# Side-chain substitutions in a minibinder against a dehydrogenase dimerisation domain

An exposed β-strand edge poses a problem of specificity: almost any extended peptide can supply its backbone hydrogen bonds, so a binder must also fit the surrounding apolar and charged side chains. Such a site was examined here on a bacterial protein containing a glutamate/phenylalanine/leucine/valine/L-tryptophan dehydrogenase dimerisation domain.

Target sequence: MQDFYEMGHERILICQDKITGLKAIVAVHSTVCGPALGGTRMWNYTSSEEALTDVMRLSRGMTYKNAISGLNLGGGKAVIIGDSKTQKSPALFEKFGEFIDSLNGFLHYG

Starting 64-residue minibinder: DESVRIYITEPNLKGGRKIEVIILRVYSDGTETERVYIIKVSPLSPEEVFEIILSFVKAVFESN

This is the structural model for those sequences.
Amino acid sequence: MQDFYEMGHERILICQDKITGLKAIVAVHSTVCGPALGGTRMWNYTSSEEALTDVMRLSRGMTYKNAISGLNLGGGKAVIIGDSKTQKSPALFEKFGEFIDSLNGFLHYG
Amino acid sequence: DESVRIYITEPNLKGGRKIEVIILRVYSDGTETERVYIIKVSPLSPEEVFEIILSFVKAVFESN
């Protein structure tokens, strides 16, 4: 368990689609214990640094939470940069789902 | 008119650490380009890894 907490992230996916306006970062911290579990946060981050900080911290936290709870799940998280009240669209989430599918189901939506 | 996917790994390999960055661009005319960067580095701190990843995030999200 301590090795998971001190590991770097296994995978970071940076996704942009200019047609839908999608800007997303997906972080897979660990899959050692099983598929990565975490949700997606859509938030109007003020900078790319804020978004990356959040997703890396949250995905690592999910690895620890799942491991200490005895679940056979790893830690993962996704963030979408945008105001959820004004920038959601079906096309944006469809494109995001397409990117998530490319990770072979490592991440669950929250 | 373009989609960008950047796959960044931090492999914990014996014999050295590297960061592999694969940038796939898909343009509106259907053209695809792929660029691969392999950064062979001395042991990096978590802060240094973060800054490398952030530089790619900024390049993607803040370019036109």

All structures and binding outcomes were predicted by a computational model of the interface, and none was measured.

In the starting complex, the binder's first strand paired with target Ile12, Ile14, Gln16 and Lys18. Its helix laid Phe50, Ile53 and Leu54 against the target helix around Leu52, and Phe61 against the target sheet. Each mutant was compared with its parent, the best design up to that point.

## I8A + F50M + I53G + F56R

When assessed, I8A + F50M + I53G + F56R was predicted to underperform the parent by a wide margin. No reliable bound arrangement emerged. In the parent, binder Ile8 had paired with target Ile12, Phe50 and Ile53 had both covered target Leu52, and Phe56 had grazed target Ile14. Losing so much apolar surface, with a helix-destabilising glycine added, probably undermined the interface, although no single substitution could be blamed.

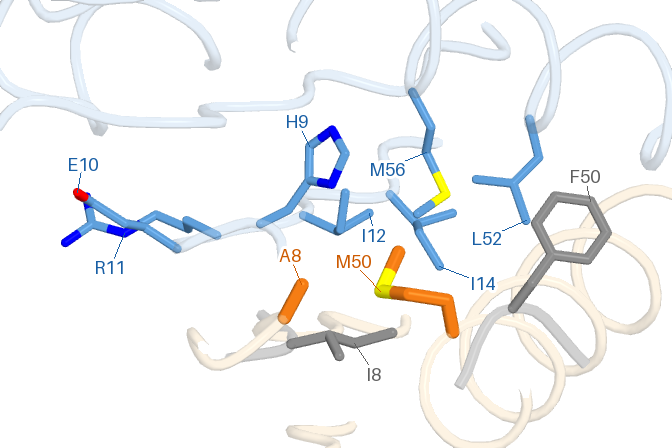
F50M and I8A are overlaid on the parent's pose near target Ile12, Leu52 and Met56, with old side chains gray, new ones orange and target residues blue. Here and below, any dashes link polar atoms that lie close in one sampled model; the discussion ignores those that don't recur across predictions.

## E2R + Y7F + V57A

With E2R + Y7F + V57A engineered into the binder, the target was predicted to find it a tighter partner. Binder Arg2 kept the backbone pairing with target Lys18 and added a salt bridge to Asp17 and packing on Ile19, although it lay near the target's like-charged Lys95. Whereas Tyr7 had made only glancing contacts, Phe7 settled against target Leu13, Ser102 and Leu103, a largely apolar patch suited to a ring without a hydroxyl. Ala57 gave up most of valine's packing on target Ile14 and Ile25. All three were carried forward, their separate contributions unresolved.

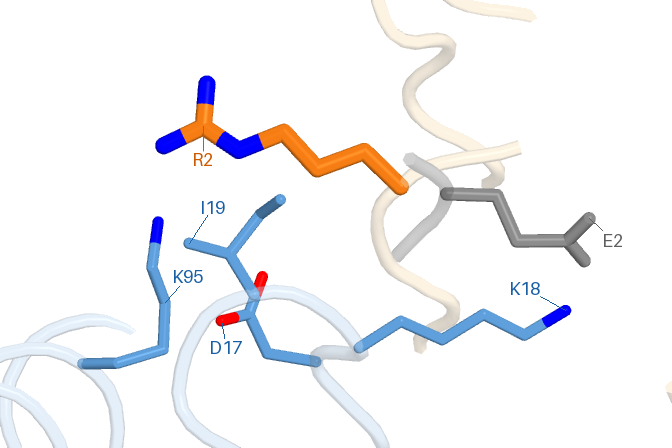
E2R is shown with target Asp17, Lys18, Ile19 and Lys95.

## R2E + I6V + N12E

On evaluation, R2E + I6V + N12E was predicted to bind about as strongly as the parent, which was retained. Binder Glu2 lost the salt bridge to target Asp17 but stayed paired with Lys18, Val6 preserved the backbone bond to target Ile14, and Glu12 gave up a faint contact with target Gly8. The Arg2 salt bridge therefore seemed dispensable, unless the other substitutions compensated.

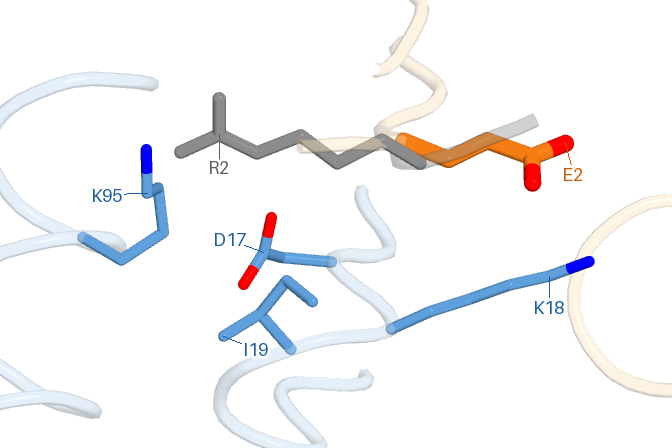
R2E is shown beside target Asp17, Lys18 and Lys95.

## R2Y + F50M + L54I

All told, the R2Y + F50M + L54I mutant bound far more weakly in the model. The binder shifted, and its strand lost the backbone bonds to target Gln16 and Lys18. Tyr2 merely brushed target Lys95 and Glu98, while Met50 and Ile54 lost packing on target Glu49 and Ser48, respectively. A frayed strand and a less well seated helix may both have contributed.

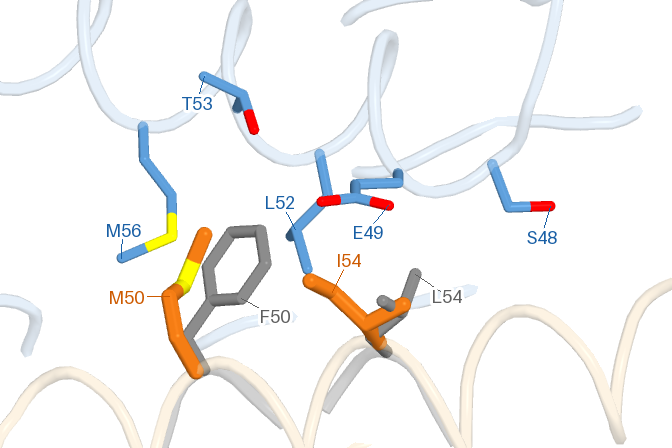
F50M and L54I are shown against target Ser48, Glu49, Leu52 and Met56.

## R5N + F7Y + F50A + F61L

R5N + F7Y + F50A + F61L merited attention because it greatly impaired predicted binding. The binder again moved. Ala50 abandoned target Glu49, Leu52 and Met56 for Tyr5, and Leu61 covered less of the target sheet than phenylalanine had. Binder Asn5 still met target Phe99, and Tyr7 hydrogen-bonded to target Ser102. Removing the ring at position 50 was a plausible cause, but was not tested alone.

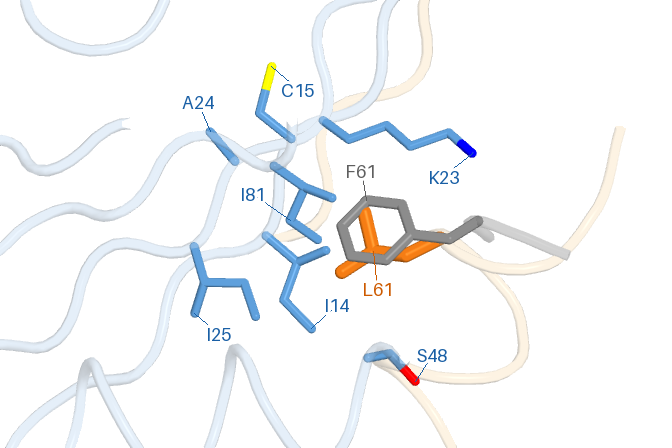
F61L is shown among target Ile14, Lys23, Ile25 and Ile81.

## E62Q

Carrying E62Q, the modelled complex appeared less stable than the parent's. Binder Glu62 had only brushed target Ser48, and Gln62 made no lasting contact. Nearby, binder Val60 and Phe61 lost backbone hydrogen bonds to target Gln16 and Lys23. The end of the helix may have been seated differently, since the side-chain contact alone explained little.

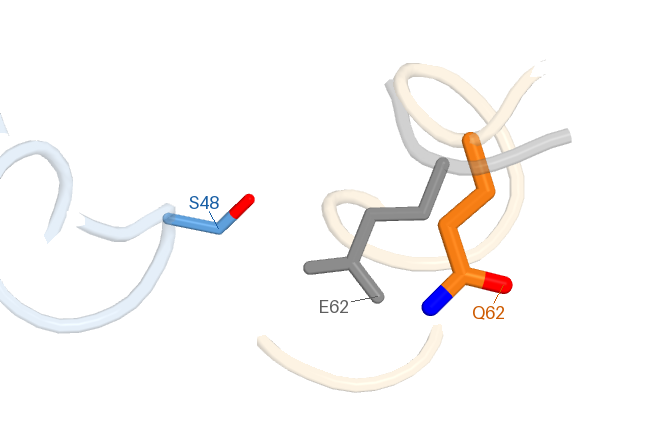
E62Q is shown near target Ser48.

## F50Y

Assessed alone, F50Y underperformed the parent in predicted binding. Binder Tyr50 stayed on target Leu52 and Met56, and exchanged packing on Glu49 for hydrogen bonds to that residue's backbone and to target Thr53. These bonds may not have repaid the cost of stripping water from the hydroxyl.

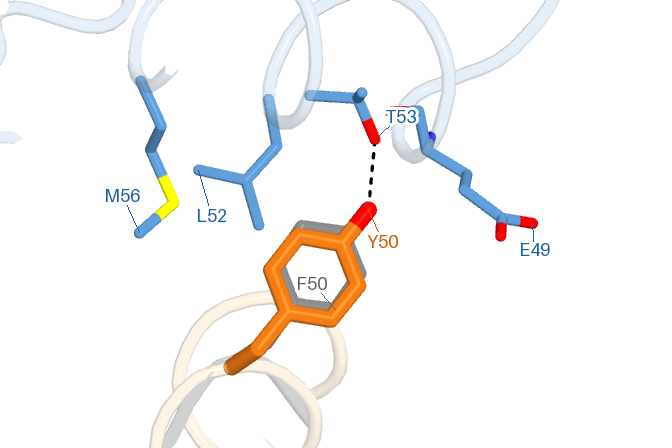
F50Y is shown with target Glu49, Leu52, Thr53 and Met56.

## E10N

Once E10N was introduced, the binder became a tighter predicted partner for the target. The original glutamate had only skirted target Gly8, His9 and Glu10, whereas Asn10 formed a backbone hydrogen bond with target Glu10, extending the strand pairing. Removing a negative charge beside the target's carboxylate plausibly let the backbones approach. Binder Arg5 also gained packing on target Leu13, and E10N was carried forward.

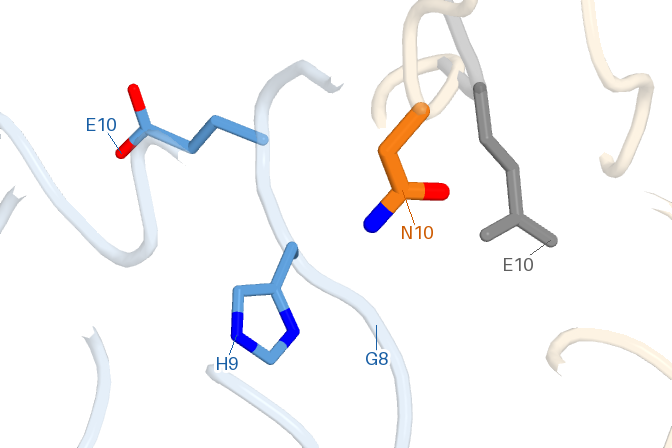
E10N is shown alongside target Gly8, His9 and Glu10.

## D1S + I6V + F56Y + S63N

Evaluation of D1S + I6V + F56Y + S63N predicted stronger binding than the parent's. Binder Ser1 made a backbone hydrogen bond to target Lys18, where Asp1 had by then held no stable contact. Val6 remained paired with target Ile14, Tyr56 touched that residue as lightly as phenylalanine had, and position 63 stayed clear of the target. The new terminal bond may have helped, but the gain belonged to the set, and all four were kept.

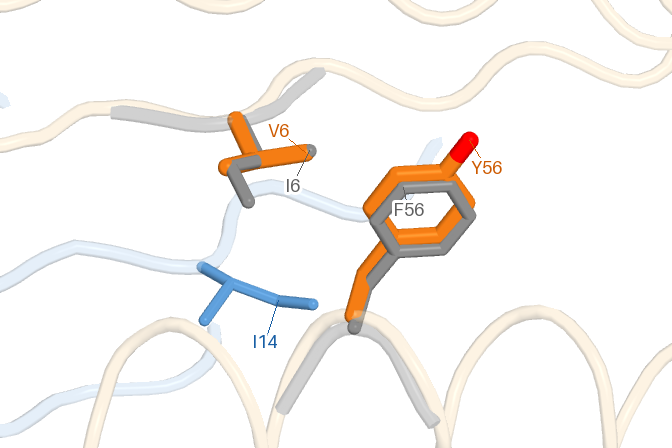
I6V and F56Y are shown near target Ile14.

## P11K + R35E + K58R

Overall, the P11K + R35E + K58R mutant was computed to bind more strongly. Binder Lys58 had scarcely reached target Ser48, but Arg58 formed a salt bridge with target Glu49, even as binder Glu51 came close to that same negative charge. Positions 11 and 35 made no persistent target contact before or after. The longer reach of arginine offered the most direct explanation, although indirect effects could not be excluded. This mutant became the parent.

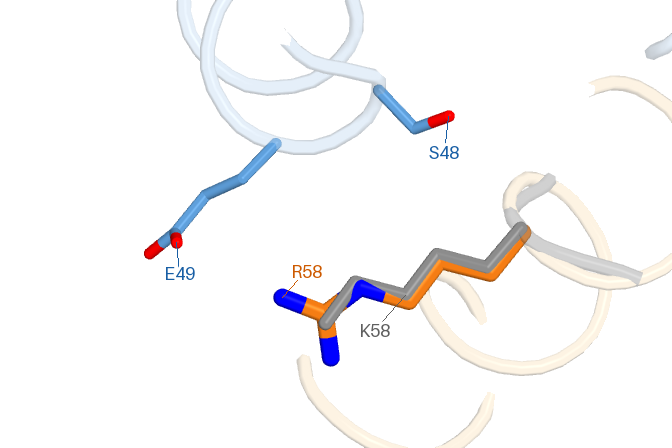
K58R is shown with target Ser48 and Glu49.

## V6F + F7E + R17V + E34K

V6F + F7E + R17V + E34K was of interest because it sharply reduced predicted binding. Binder Glu7 formed a salt bridge with target Arg11 and still touched Leu13, but lost the ring's contacts with target Ser102, Leu103 and Phe106. Val17 forfeited arginine's salt bridge to target Glu6. Binder Phe6 kept its backbone pairing, and position 34 remained off the interface. The new ion pair apparently could not replace the lost packing and the old one.

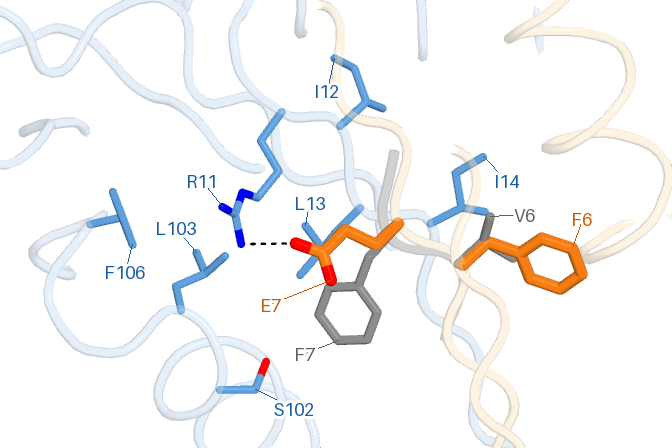
F7E and V6F are shown with target Arg11, Leu13, Ile14, Leu103 and Phe106.

## S3N + R58Q + E62L

With S3N + R58Q + E62L, the predicted complex appeared about as stable as the parent's, and the mutant was not adopted. Binder Asn3 added target Phe99 to the existing contact with Asp17. Gln58 lost the salt bridge to target Glu49, and Leu62 lost a hydrogen bond that Glu62 made to target Ser48 in this parent. Either the gain offset the losses, or these polar contacts contributed little.

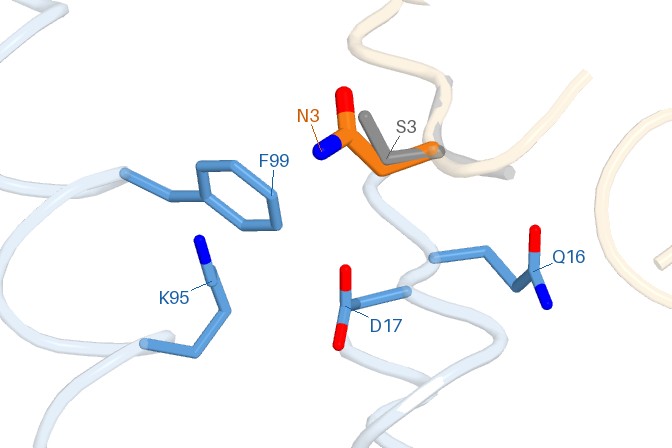
S3N is shown near target Gln16, Asp17 and Phe99.

## L24I

When assessed, L24I was predicted to perform like the parent, which stayed in place. Neither isomer at this position in the binder's second strand engaged the target consistently, so little change would be expected.

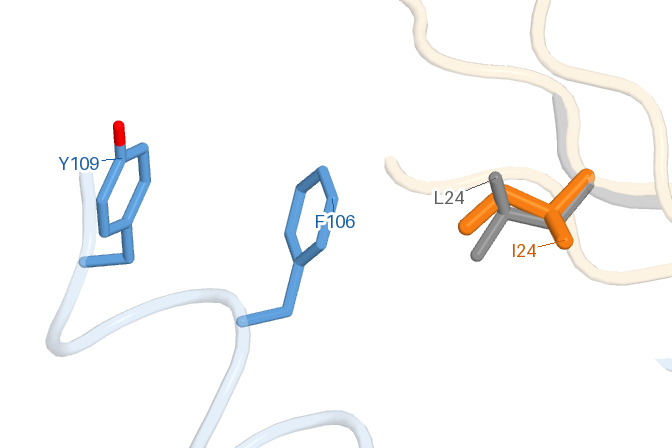
L24I is shown with target Phe106 and Tyr109.

## F7W

Engineering F7W into the binder left it an essentially unchanged partner in the model. Trp7 retained target Leu13, Ser102 and Leu103, while exchanging Phe106 for Arg11. The patch seemed to accommodate a larger ring without rewarding it, and Phe7 was kept.

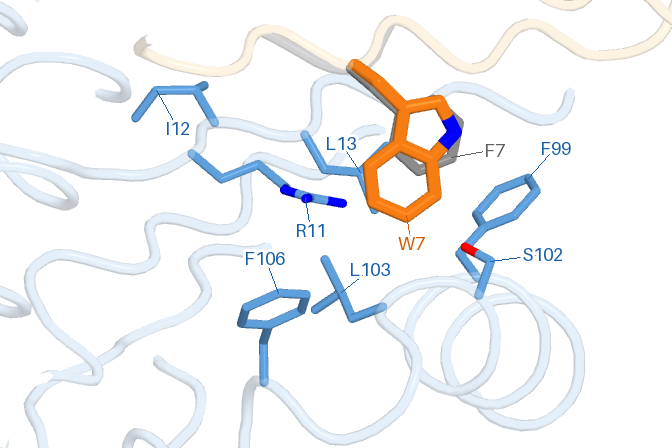
F7W is shown against target Arg11, Leu13, Ser102, Leu103 and Phe106.

## E34D + Y56M + A57P

On evaluation, E34D + Y56M + A57P was expected to bind more weakly than the parent. Binder Pro57 reached target Ile25 and Leu52 as well as Ile14, but Phe50 lost its packing on target Glu49 and Leu52. Met56 in the binder still only grazed target Ile14, and Asp34 made no contact. Proline lacks the amide hydrogen needed within a helix, and the resulting distortion may have displaced Phe50.

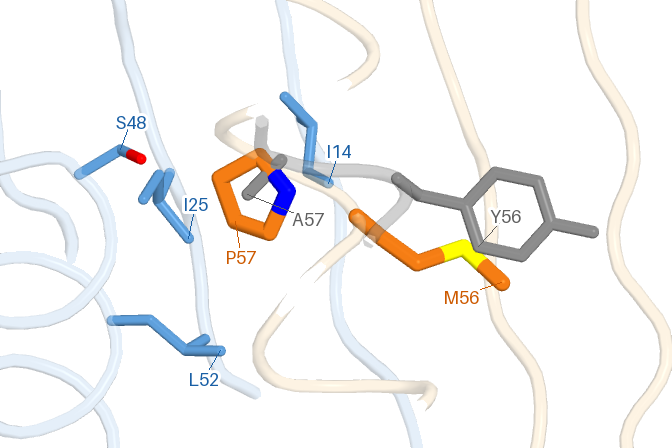
A57P and Y56M are shown with target Ile14, Ile25 and Leu52.

## V49F + I53V + F61Y

Taken together, V49F + I53V + F61Y made no clear difference to predicted binding. Binder Phe49 packed on target Ile12 and Met56, where valine had only brushed Tyr5, and Val53 added target Ile12 to Leu52. Tyr61 kept most of the ring's packing and hydrogen-bonded to the backbone of target Cys15 and Ala24. The added contacts did not explain the flat result, and the parent was retained.

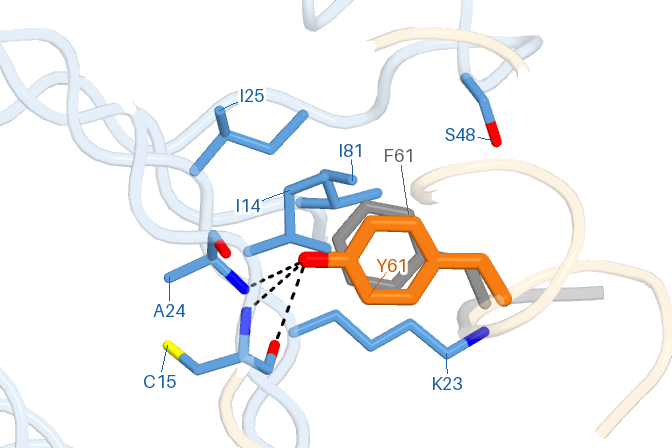
F61Y is shown among target Ile14, Cys15, Lys23, Ala24 and Ile25.

## F61L

F61L was informative because, on its own, it did not move predicted binding. Binder Leu61 lost target Ala24 and Ile81, but held Ile14, Lys23 and Ile25 and gained a backbone hydrogen bond to Lys23. Aromaticity thus seemed unnecessary here, suggesting that the earlier F61L-containing mutant had suffered mainly from its other substitutions. Phe61 was kept.

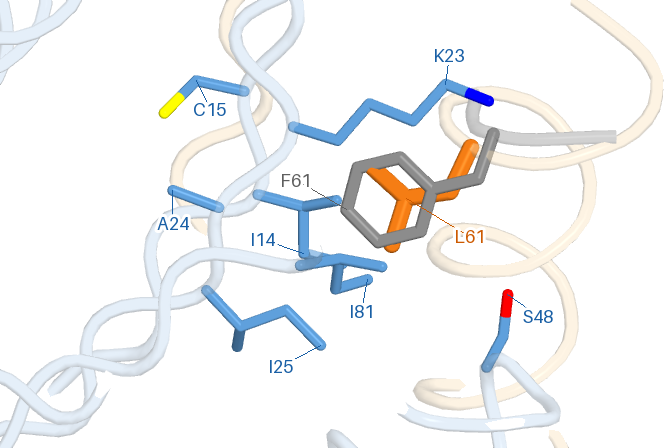
F61L is shown against target Ile14, Lys23, Ala24, Ile25 and Ile81.

## S3L + R5M + R17N

Carrying S3L + R5M + R17N, the complex was predicted to be less stable than the parent's. Binder Leu3 packed on target Asp17 as serine had, while Met5 kept target Phe99 but lost Leu13. Asn17 could not maintain the salt bridge to target Glu6. Both mutants lacking Arg17 had thus fared worse, although neither isolated its role.

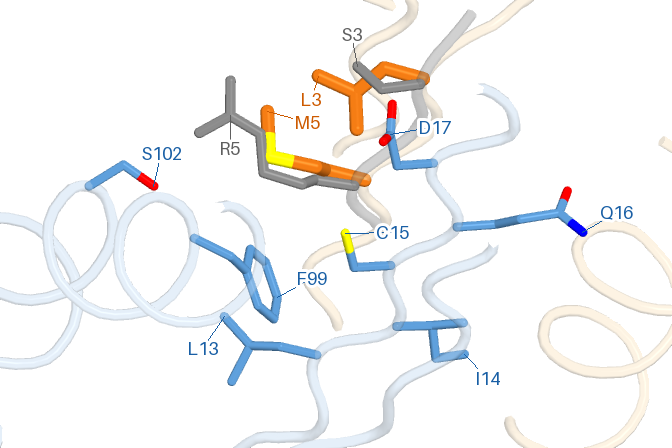
R5M and S3L are shown with target Leu13, Asp17 and Phe99.

## The resulting design and the preferences of the site

The best design combined E2R + Y7F + V57A, E10N, D1S + I6V + F56Y + S63N and P11K + R35E + K58R. It had a confidently modelled interface and was predicted to bind far more strongly than the starting binder.

Final sequence: SRSVRVFITNKNLKGGRKIEVIILRVYSDGTETEEVYIIKVSPLSPEEVFEIILSYARAVFENN

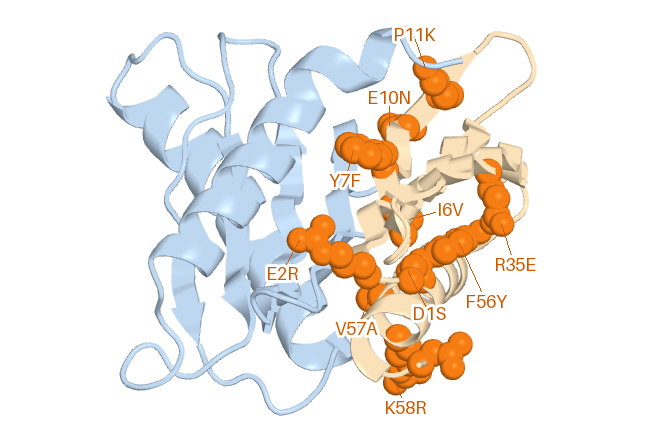
The whole final complex is shown with the target pale blue, the binder pale orange and side chains that differ from the start as orange spheres.

The predictions favored unbroken backbone pairing from target Glu10 to Lys18, supplied by binder positions 2, 4, 6, 8 and 10, with neutral asparagine preferred to glutamate at position 10. Around this strand they favored phenylalanine or tryptophan at binder position 7 for target Leu13 and Leu103, phenylalanine at 50 with apolar neighbours at 53 and 54 for target Leu52, and a bulky hydrophobe at 61 for target Ile14 and Ile25.

Support for charged contacts was less direct. Binder Arg17 opposite target Glu6 appeared worth keeping, as did Glu62 rather than glutamine, whereas Arg2 and Arg58 were each replaced in combination without a clear cost. The predictions argued against replacing Phe50, even with tyrosine, and, on the evidence of combined substitutions only, against a carboxylate at position 7 or glycine or proline within the binding helix.